# Side-chain replacements in a three-helix minibinder against a cyanovirin-N domain-containing protein

## The site and the starting sequence

The target was a cyanovirin-N domain-containing protein from leotiomyceta. Its site posed a mixed chemical problem. Greasy strand and helix residues lay beside exposed glycines, and around them ran a border rich in acids but interrupted by arginines. A binder therefore had to bury nonpolar surface while placing each charge near a partner of opposite sign. No protein described here was made or assayed; structures and binding effects alike are computed predictions.

Target sequence: MRSTTAAVASSPVQLLLLLHSPSKQLPHPTPSTMSFHLSGEDIRIEDNHILRARLRNVNGDLVDAEIDLDHCLGNADGMIQWDNRDFSQSCQNVHYAIEGGGAVPVLRCELRTEEGNWEARDVNLAERIENQDGRFVFT

Starting binder, 65 residues: MKKEDRKFYREIEKAFREMYRKLEGEGILSPEQYITYYELMREFREEAEKKPPKELLEEFLKKFQ

The predicted pose of the binder on its target:
């Protein structure tokens, strides 16, 4: 199944991915930060910085929710940075993607470096964004 | 993180991203490996806030001894 990958596993990145089997490397359960995409519908990013969805609240009802990612994320010389702000002022092509068969809610974009180059960047939004009672919360 | 270290860290992230996209294109990643990739990127990003990327890379290489 992975014969080709094993043949090129001389790079540290490829070796790291092969050694991090999810069943072996997964610590006892991560916080439920992955759950907003599992308890929400119609998830999208609008205007390059507004995360919108319908989120399930404690009563089981879907309610409209939004959070301004420019209050949560910044661009540090072409790198995504939590606990910073205004990332969208120096970005392009911001969008939401669900990956891994629904397992990972990803922001994809291109960020400008201080040198004026554009770098493709991805971040798992569930790292720091949660659904708390039908509202997005930056934790 | 120092400004000169950011360039080195960007190259590391680029290498991870390129390999991930290659494996994704080959259709051989399991759902768990997708999660693992993003967890790994989170860990490297968090450790890069605490230590220079060269030190981080050295610690990584020790893990494969």
């Amino acid at each position: 199944m992975r014969s080709t990958t094993a043949a090129v596993a001389s790079s540290p990145v490829q070796l790291l991915l092969l050694l991090h089997s999810p069943s072996k490397q997964l610590p006892h359960p991560t916080p439920s930060t992955m759950s907003f995409h599992l308890s929400g519908e119609d998830i999208r990013i609008e205007d390059n910085h507004i995360l919108r969805a319908r989120l399930r609240n404690v009563n089981g009802d879907l309610v409209d929710a939004e959070i301004d990612l420019d209050h949560c994320l910044g661009n540090a010389d072409g790198m995504i940075q939590w606990d910073n702000r205004d990332f969208s002022q120096s970005c392009q092509n911001v969008h939401y993607a669900i990956e891994g068969g629904g397992a990972v809610p990803v922001l994809r974009c291109e960020l400008r470096t201080e040198e004026g180059n554009w770098e493709a960047r991805d971040v798992n939004l569930a790292e720091r964004i949660e659904n708390q009672d039908g509202r997005f919360v930056f934790t | 993180m120092k400004k000169e270290d950011r360039k080195f860290y960007r190259e590391i992230e680029k290498a991870f991203r390129e390999m991930y996209r290659k494996l994704e294109g080959e259709g051989i990643l399991s759902p768990e490996q997708y999660i693992t990739y993003y967890e790994l990127m989170r860990e490297f990003r968090e450790e890069a806030e605490k230590k220079p990327p060269k030190e981080l890379l050295e610690e990584f290489l020790k893990k494969f001894q």

In the starting model, binder helices 1 and 2 supplied the contacts. On helix 1, Arg10 paired with target Asp77 and Arg17 with target Asp122. On helix 2, Tyr38 lay against target Val104 and Val106. Each design below was compared with the parent sequence, meaning the best-ranked sequence up to that point.

## Tyrosine 9 to arginine and tyrosine 38 to valine

This design combined two replacements, tyrosine 9 to arginine on helix 1 and tyrosine 38 to valine on helix 2. It was predicted to bind more weakly than the parent sequence, which stayed in place. Tyr38 had hydrogen-bonded to target Glu99 and packed on Glu99, Val104, Val106 and Asn124; Val38 kept only Val104. Arg9 still packed on target Met79, as Tyr9 had. The smaller side chain at 38 probably covered too little surface, although the paired change and a shifted pose prevent a firm assignment.

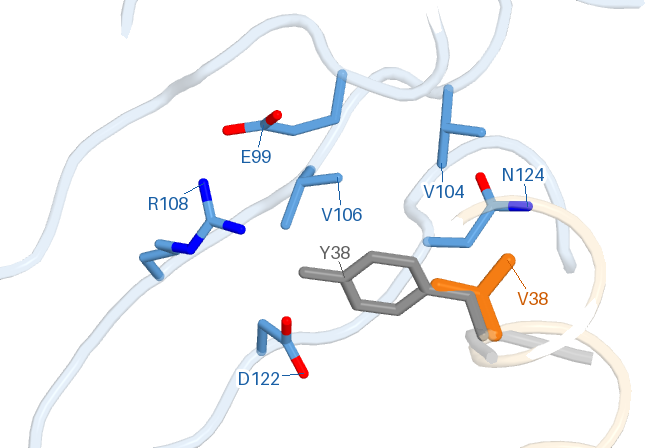
Tyrosine 38 to valine, with the old side chain in gray, the new one in orange and target residues Glu99, Val104, Val106, Arg108, Asp122 and Asn124 in blue. Each close-up shows one of several predicted models, with close polar atoms joined by dashes; the text counts only contacts that most of the models share.

## Methionine 1 to phenylalanine, arginine 10 to alanine, phenylalanine 16 to tryptophan and tyrosine 20 to aspartate

Four replacements were made together: methionine 1 to phenylalanine at the N-terminus, and arginine 10 to alanine, phenylalanine 16 to tryptophan and tyrosine 20 to aspartate along helix 1. Computed binding was about level with the parent sequence, which was retained. Ala10 lost the salt bridge to target Asp77, and Asp20 lost the hydrogen bond to target Glu99. In exchange, Phe1 packed on target Met79 and Trp16 on target Leu19. New nonpolar contacts may have offset the lost polar ones, but the binder also moved, and the four effects cannot be separated.

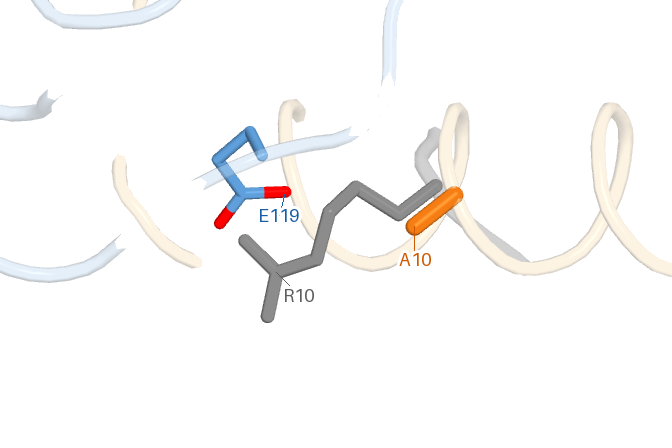
Arginine 10 to alanine, with target residue Glu119 drawn and the old binder laid onto the new pose.

## Glutamate 39 to lysine and phenylalanine 60 to isoleucine

Here glutamate 39 on helix 2 became lysine and phenylalanine 60 on helix 3 became isoleucine. The calculation separated this design little, if at all, from the parent sequence, and neither replacement was carried forward. Position 39 had no steady target contact before or after. Phe60 had none either, and Ile60 only grazed target Val13. With both positions at the margin of the interface, a small effect was unsurprising.

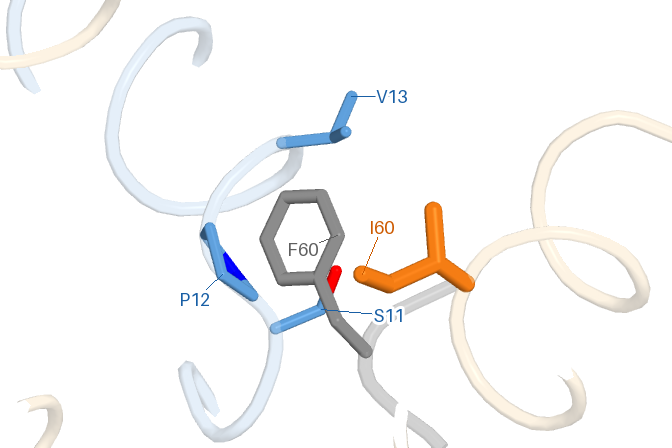
Phenylalanine 60 to isoleucine, with target residues Ser11, Pro12 and Val13 drawn and the old binder laid onto the new pose.

## Lysine 7 to arginine and phenylalanine 16 to tyrosine

Two helix 1 residues changed, lysine 7 to arginine and phenylalanine 16 to tyrosine. Together they were predicted to diminish binding, so the parent sequence stood. Arg7 preserved the salt bridge to target Glu115. Tyr16 gained packing on target Leu16 and His20, where Phe16 had made no steady contact. Elsewhere, in a shifted pose, binder Tyr20 lost its hydrogen bond to target Glu99. The gains at position 16 do not account for the weaker prediction, and the contacts leave its cause open.

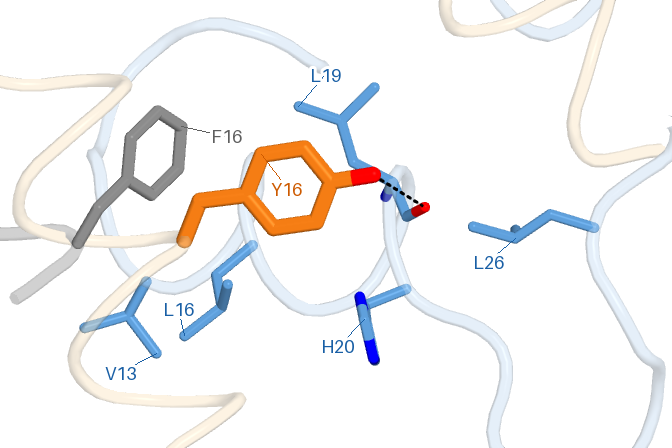
Phenylalanine 16 to tyrosine, with target residues Val13, Leu16, Leu19, His20 and Leu26 drawn.

## Tyrosine 38 to phenylalanine

A single replacement on helix 2, tyrosine 38 to phenylalanine, was predicted to bind more tightly, and this design became the parent sequence. Phe38 gave up the hydrogen bond to target Glu99 but still packed on Val104, Val106 and Asn124, and it added contacts with Asp122 and Val123. Removing the hydroxyl while keeping the aromatic ring probably suited the two valines. This was the only replacement made, so the predicted gain can be assigned to it.

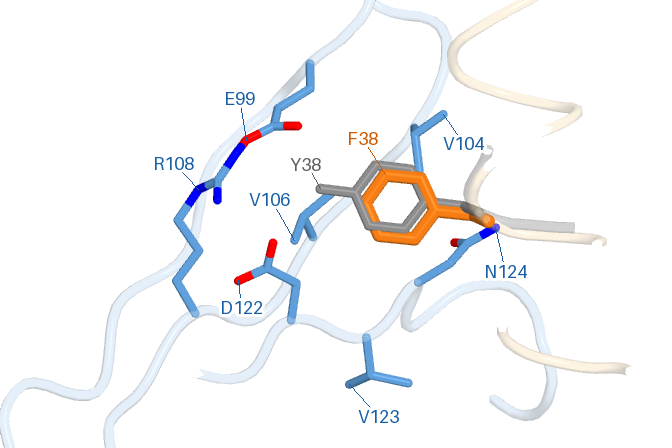
Tyrosine 38 to phenylalanine, with target residues Glu99, Val104, Val106, Arg108, Asp122, Val123 and Asn124 drawn.

## Proline 31 to histidine and lysine 63 to aspartate

Proline 31, on helix 2, was replaced by histidine, and lysine 63, on helix 3, by aspartate. Computed binding went down, and the parent sequence was left unchanged. Pro31 had made only slight contact with target Gly100 and Ala103. His31 hydrogen-bonded to the backbone of Gly100 and packed on Ala103, while position 63 touched nothing steadily in either form. More contacts thus accompanied a poorer prediction, and the model does not show why.

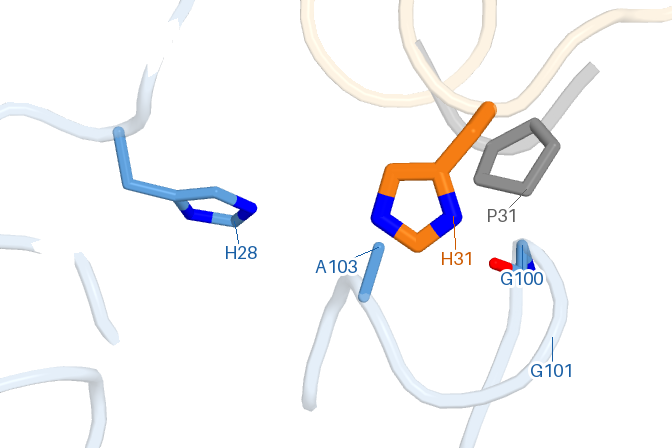
Proline 31 to histidine, with target residues His28, Gly100, Gly101 and Ala103 drawn.

## Arginine 21 to glutamate and phenylalanine 38 to arginine

This design reversed the charge at one helix 1 position, arginine 21 to glutamate, and placed a charge on helix 2, phenylalanine 38 to arginine. It was disfavored by the calculation, and neither replacement was kept. Glu21 exchanged a salt bridge with target Glu99 for one with target Arg108. Arg38 bridged to target Glu99 and Asp122 and still packed on Val104 and Val106, but it lay close to Arg108. A charged side chain was probably a poor match for the valines there, though the shares of the two replacements remain unknown.

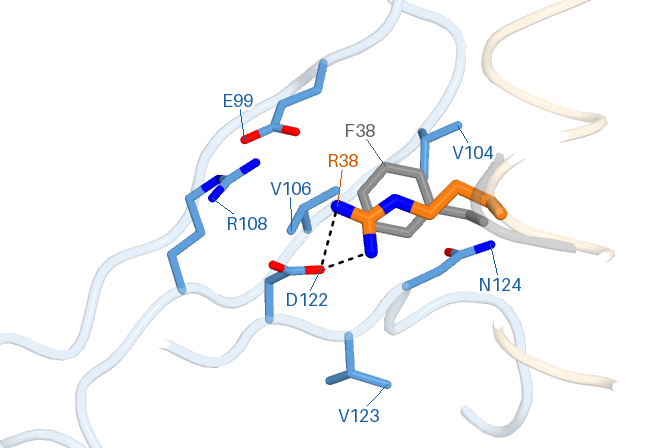
Phenylalanine 38 to arginine, with target residues Glu99, Val104, Val106, Arg108, Asp122, Val123 and Asn124 drawn.

## Proline 31 to aspartate

Proline 31 to aspartate, made alone on helix 2, was predicted to weaken binding. The parent sequence therefore kept its proline. Asp31 packed on target Gly100, where Pro31 had made only light contact with Gly100 and Ala103, and the pose shifted. The listed contacts, if anything slightly improved at this position, do not explain the result.

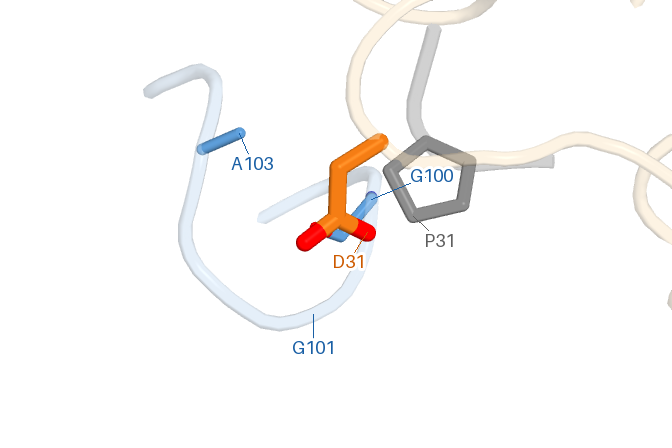
Proline 31 to aspartate, with target residues Gly100, Gly101 and Ala103 drawn.

## Methionine 19 to glutamine, arginine 42 to glutamine, leucine 56 to valine and glutamate 59 to lysine

The four replacements were methionine 19 to glutamine on helix 1, arginine 42 to glutamine on helix 2, and leucine 56 to valine and glutamate 59 to lysine on helix 3. As a set they were predicted to boost binding, and all four entered the parent sequence. Gln19 hydrogen-bonded to the backbone of target Ala9 and packed on Ala9, Ser10 and Pro12, whereas Met19 had made only light contact. Gln42 still packed on target Glu127. Positions 56 and 59 had no steady contact. The polar side chain at 19 may have helped, but no design tested it alone.

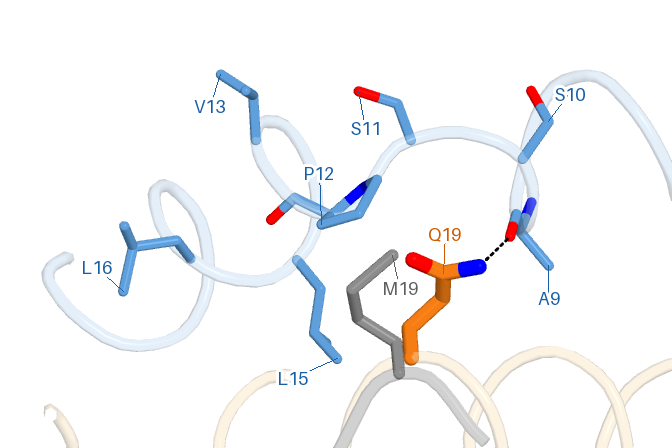
Methionine 19 to glutamine, with target residues Ala9, Ser10, Ser11, Pro12, Val13, Leu15 and Leu16 drawn.

## Arginine 10 to alanine, glutamate 11 to histidine, lysine 22 to glutamate and glutamate 39 to valine

Three helix 1 replacements, arginine 10 to alanine, glutamate 11 to histidine and lysine 22 to glutamate, were joined by glutamate 39 to valine on helix 2. Predicted binding fell by a large margin, and the parent sequence was retained. Arg10 had bridged to target Asp77 and Glu115 and packed on five residues; Ala10 kept only Met79. Glu11 had sat near the like charge of target Glu119, and His11 made no steady contact. Glu22 lost Lys22's packing on target Pro12. Losing a positive charge beside two acids probably contributed, but the changes came together and the pose moved.

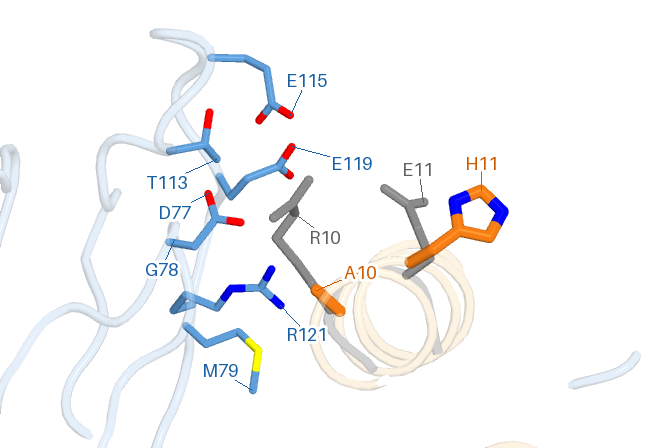
Arginine 10 to alanine and glutamate 11 to histidine, with target residues Asp77, Gly78, Met79, Thr113, Glu115, Glu119 and Arg121 drawn.

## Tyrosine 34 to isoleucine and arginine 45 to histidine

On helix 2, tyrosine 34 became isoleucine and arginine 45 became histidine. Computed binding stayed about the same, and the parent sequence did not change. Ile34 packed on target Glu99 and Gly100 just as Tyr34 had. His45 lost the salt bridge to target Glu127 and only brushed Met79. An aliphatic side chain at 34 evidently could preserve the local packing in the model, while any cost at 45 remained hidden in the combined result.

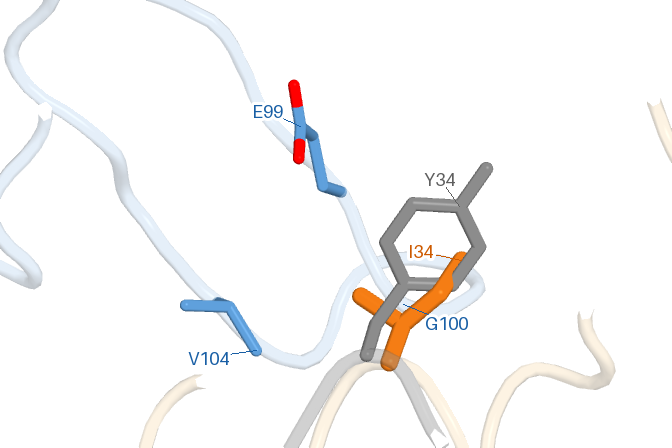
Tyrosine 34 to isoleucine, with target residues Glu99, Gly100 and Val104 drawn.

## Tyrosine 20 to phenylalanine and proline 31 to aspartate

Tyrosine 20 to phenylalanine on helix 1 was combined with proline 31 to aspartate on helix 2. The pair was favored by the calculation and was taken into the parent sequence. Phe20 lost the hydrogen bond to target Glu99 and made no steady contact, while Asp31 packed on target Gly100. In the shifted pose, binder Arg6 formed a salt bridge with target Asp77. Aspartate 31 had been disfavored alone in an earlier parent, so its effect appeared to depend on context; whether Phe20, the altered background or both mattered is unresolved.

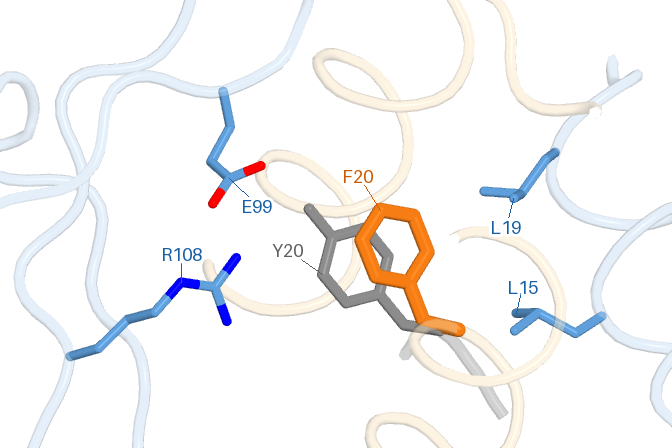
Tyrosine 20 to phenylalanine, with target residues Leu15, Leu19, Glu99 and Arg108 drawn.

## Tyrosine 34 to valine and phenylalanine 60 to isoleucine

This design paired tyrosine 34 to valine on helix 2 with phenylalanine 60 to isoleucine on helix 3. Tighter binding was predicted, and both replacements joined the parent sequence. Val34 kept the packing on target Gly100 but lost that on Glu99, and Ile60 only skimmed target Leu16. The binder shifted, and Arg10 regained packing on target Glu119. A small nonpolar residue may suit the glycine surface, but the two contributions were not separated.

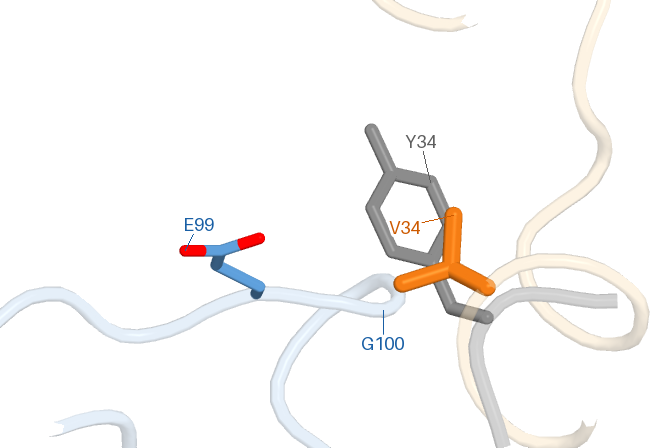
Tyrosine 34 to valine, with target residues Glu99 and Gly100 drawn.

## Methionine 1 to phenylalanine, tyrosine 37 to leucine, leucine 61 to phenylalanine and phenylalanine 64 to isoleucine

The replacements were methionine 1 to phenylalanine at the N-terminus, tyrosine 37 to leucine on helix 2, and leucine 61 to phenylalanine and phenylalanine 64 to isoleucine on helix 3. This design was predicted to bind far more weakly, and the parent sequence stood. Met1 had packed on target Met79, Leu61 on Leu16, and Phe64 on Leu16, Leu19 and His20; all of that packing vanished. Tyr37 had barely met the target. The loss of nonpolar contact probably mattered, though the pose also moved and no single replacement can be blamed.

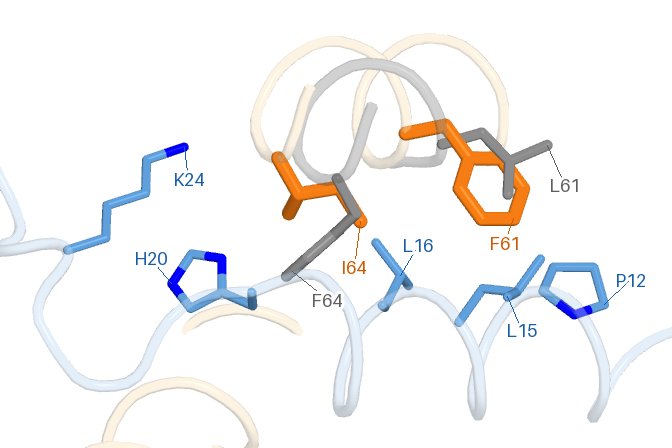
Phenylalanine 64 to isoleucine and leucine 61 to phenylalanine, with target residues Pro12, Leu15, Leu16, His20 and Lys24 drawn and the old binder laid onto the new pose.

## Lysine 14 to arginine

Lysine 14 to arginine, a lone replacement on helix 1, left computed binding essentially unchanged, and lysine was retained. Both side chains formed a salt bridge with target Glu119. The like result is consistent with the positive charge being the feature that counted, even though the pose shifted somewhat.

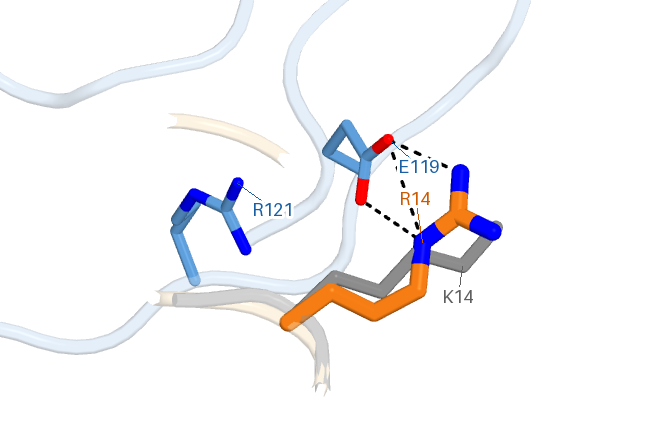
Lysine 14 to arginine, with target residues Glu119 and Arg121 drawn.

## Arginine 21 to aspartate

Arginine 21 to aspartate, again a lone helix 1 replacement, was predicted to diminish binding, so the parent sequence kept arginine. Arg21 had bridged to target Glu99 and Asp122 despite lying near Arg108. Asp21 reversed the pattern, pairing with Arg108 and losing both acids. The trade of two opposite-charge partners for one probably explains at least part of the decline.

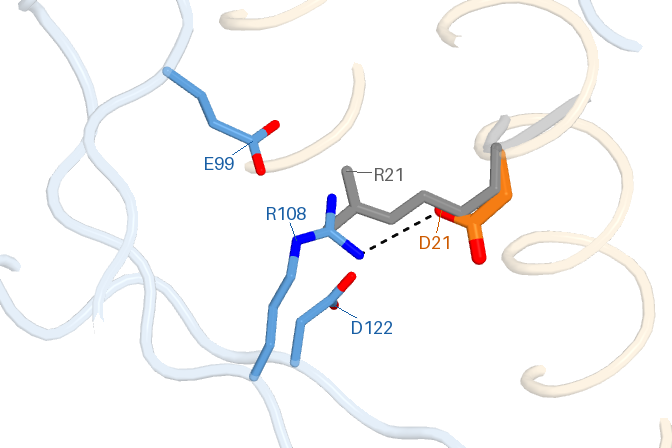
Arginine 21 to aspartate, with target residues Glu99, Arg108 and Asp122 drawn.

## Glutamate 13 to alanine

Glutamate 13 to alanine, on helix 1, was predicted to bind about as well as the parent sequence and was not adopted. Glu13 had packed on target Arg121 and formed a salt bridge with it; Ala13 scarcely reached it. The contacts do not reveal what compensated for that loss, although the binder did adopt a shifted pose.

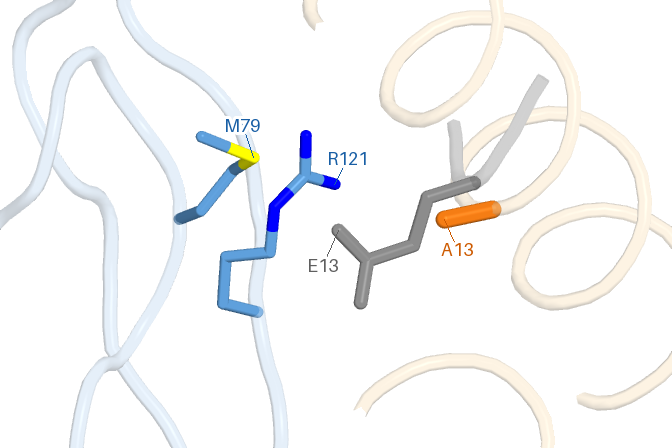
Glutamate 13 to alanine, with target residues Met79 and Arg121 drawn.

## The final sequence

The best design overall was the parent sequence that had gained valine 34 and isoleucine 60. It also carried phenylalanine 38, glutamine 19, glutamine 42, valine 56, lysine 59, phenylalanine 20 and aspartate 31. Its predicted binding was far better than that of the starting sequence.

Final binder: MKKEDRKFYREIEKAFREQFRKLEGEGILSDEQVITYFELMQEFREEAEKKPPKEVLEKILKKFQ

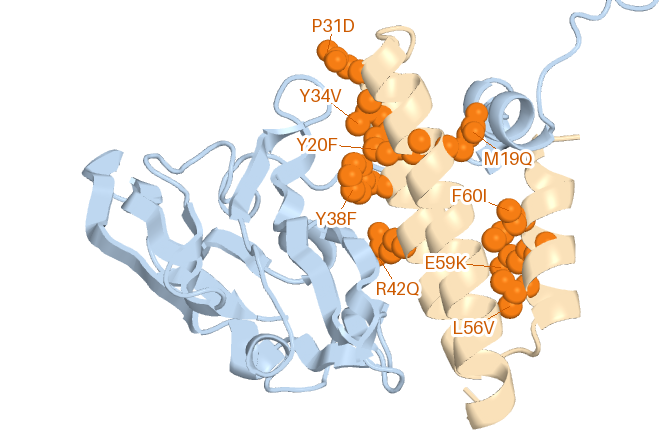
The whole final complex, with the target in pale blue, the binder in pale orange and the side chains that differ from the start as orange spheres.

## What this target wants from a binder

The clearest preference was at position 38. Facing target Val104 and Val106, the predictions favor phenylalanine: it improved on tyrosine when tested alone, while designs with valine or arginine there fared worse alongside other changes.

Helix 1 should present positive charge to the target's acids. Arginine 21, near Glu99 and Asp122, is well supported, since aspartate alone was disfavored. At position 14, lysine and arginine served equally well opposite Glu119. Arginine 10 is a sensible choice near Asp77 and Glu115, but its evidence is mixed: alanine accompanied one neutral design and one much weaker one. The salt bridge from glutamate 13 to target Arg121 looked dispensable.

At the nonpolar patch of target Leu16 and Leu19, the predictions favor keeping leucine 61 and phenylalanine 64, with methionine 1 against Met79, though these were only changed together. Beside Gly100, a small aliphatic residue at 34 was tolerated or better. Aspartate 31 is worth using only in a context like the final one.

The main things to avoid are a charged side chain against the valines and an acid in place of arginine 21. Contact gains alone are also a poor guide: several designs gained local contacts and were still predicted to bind more weakly.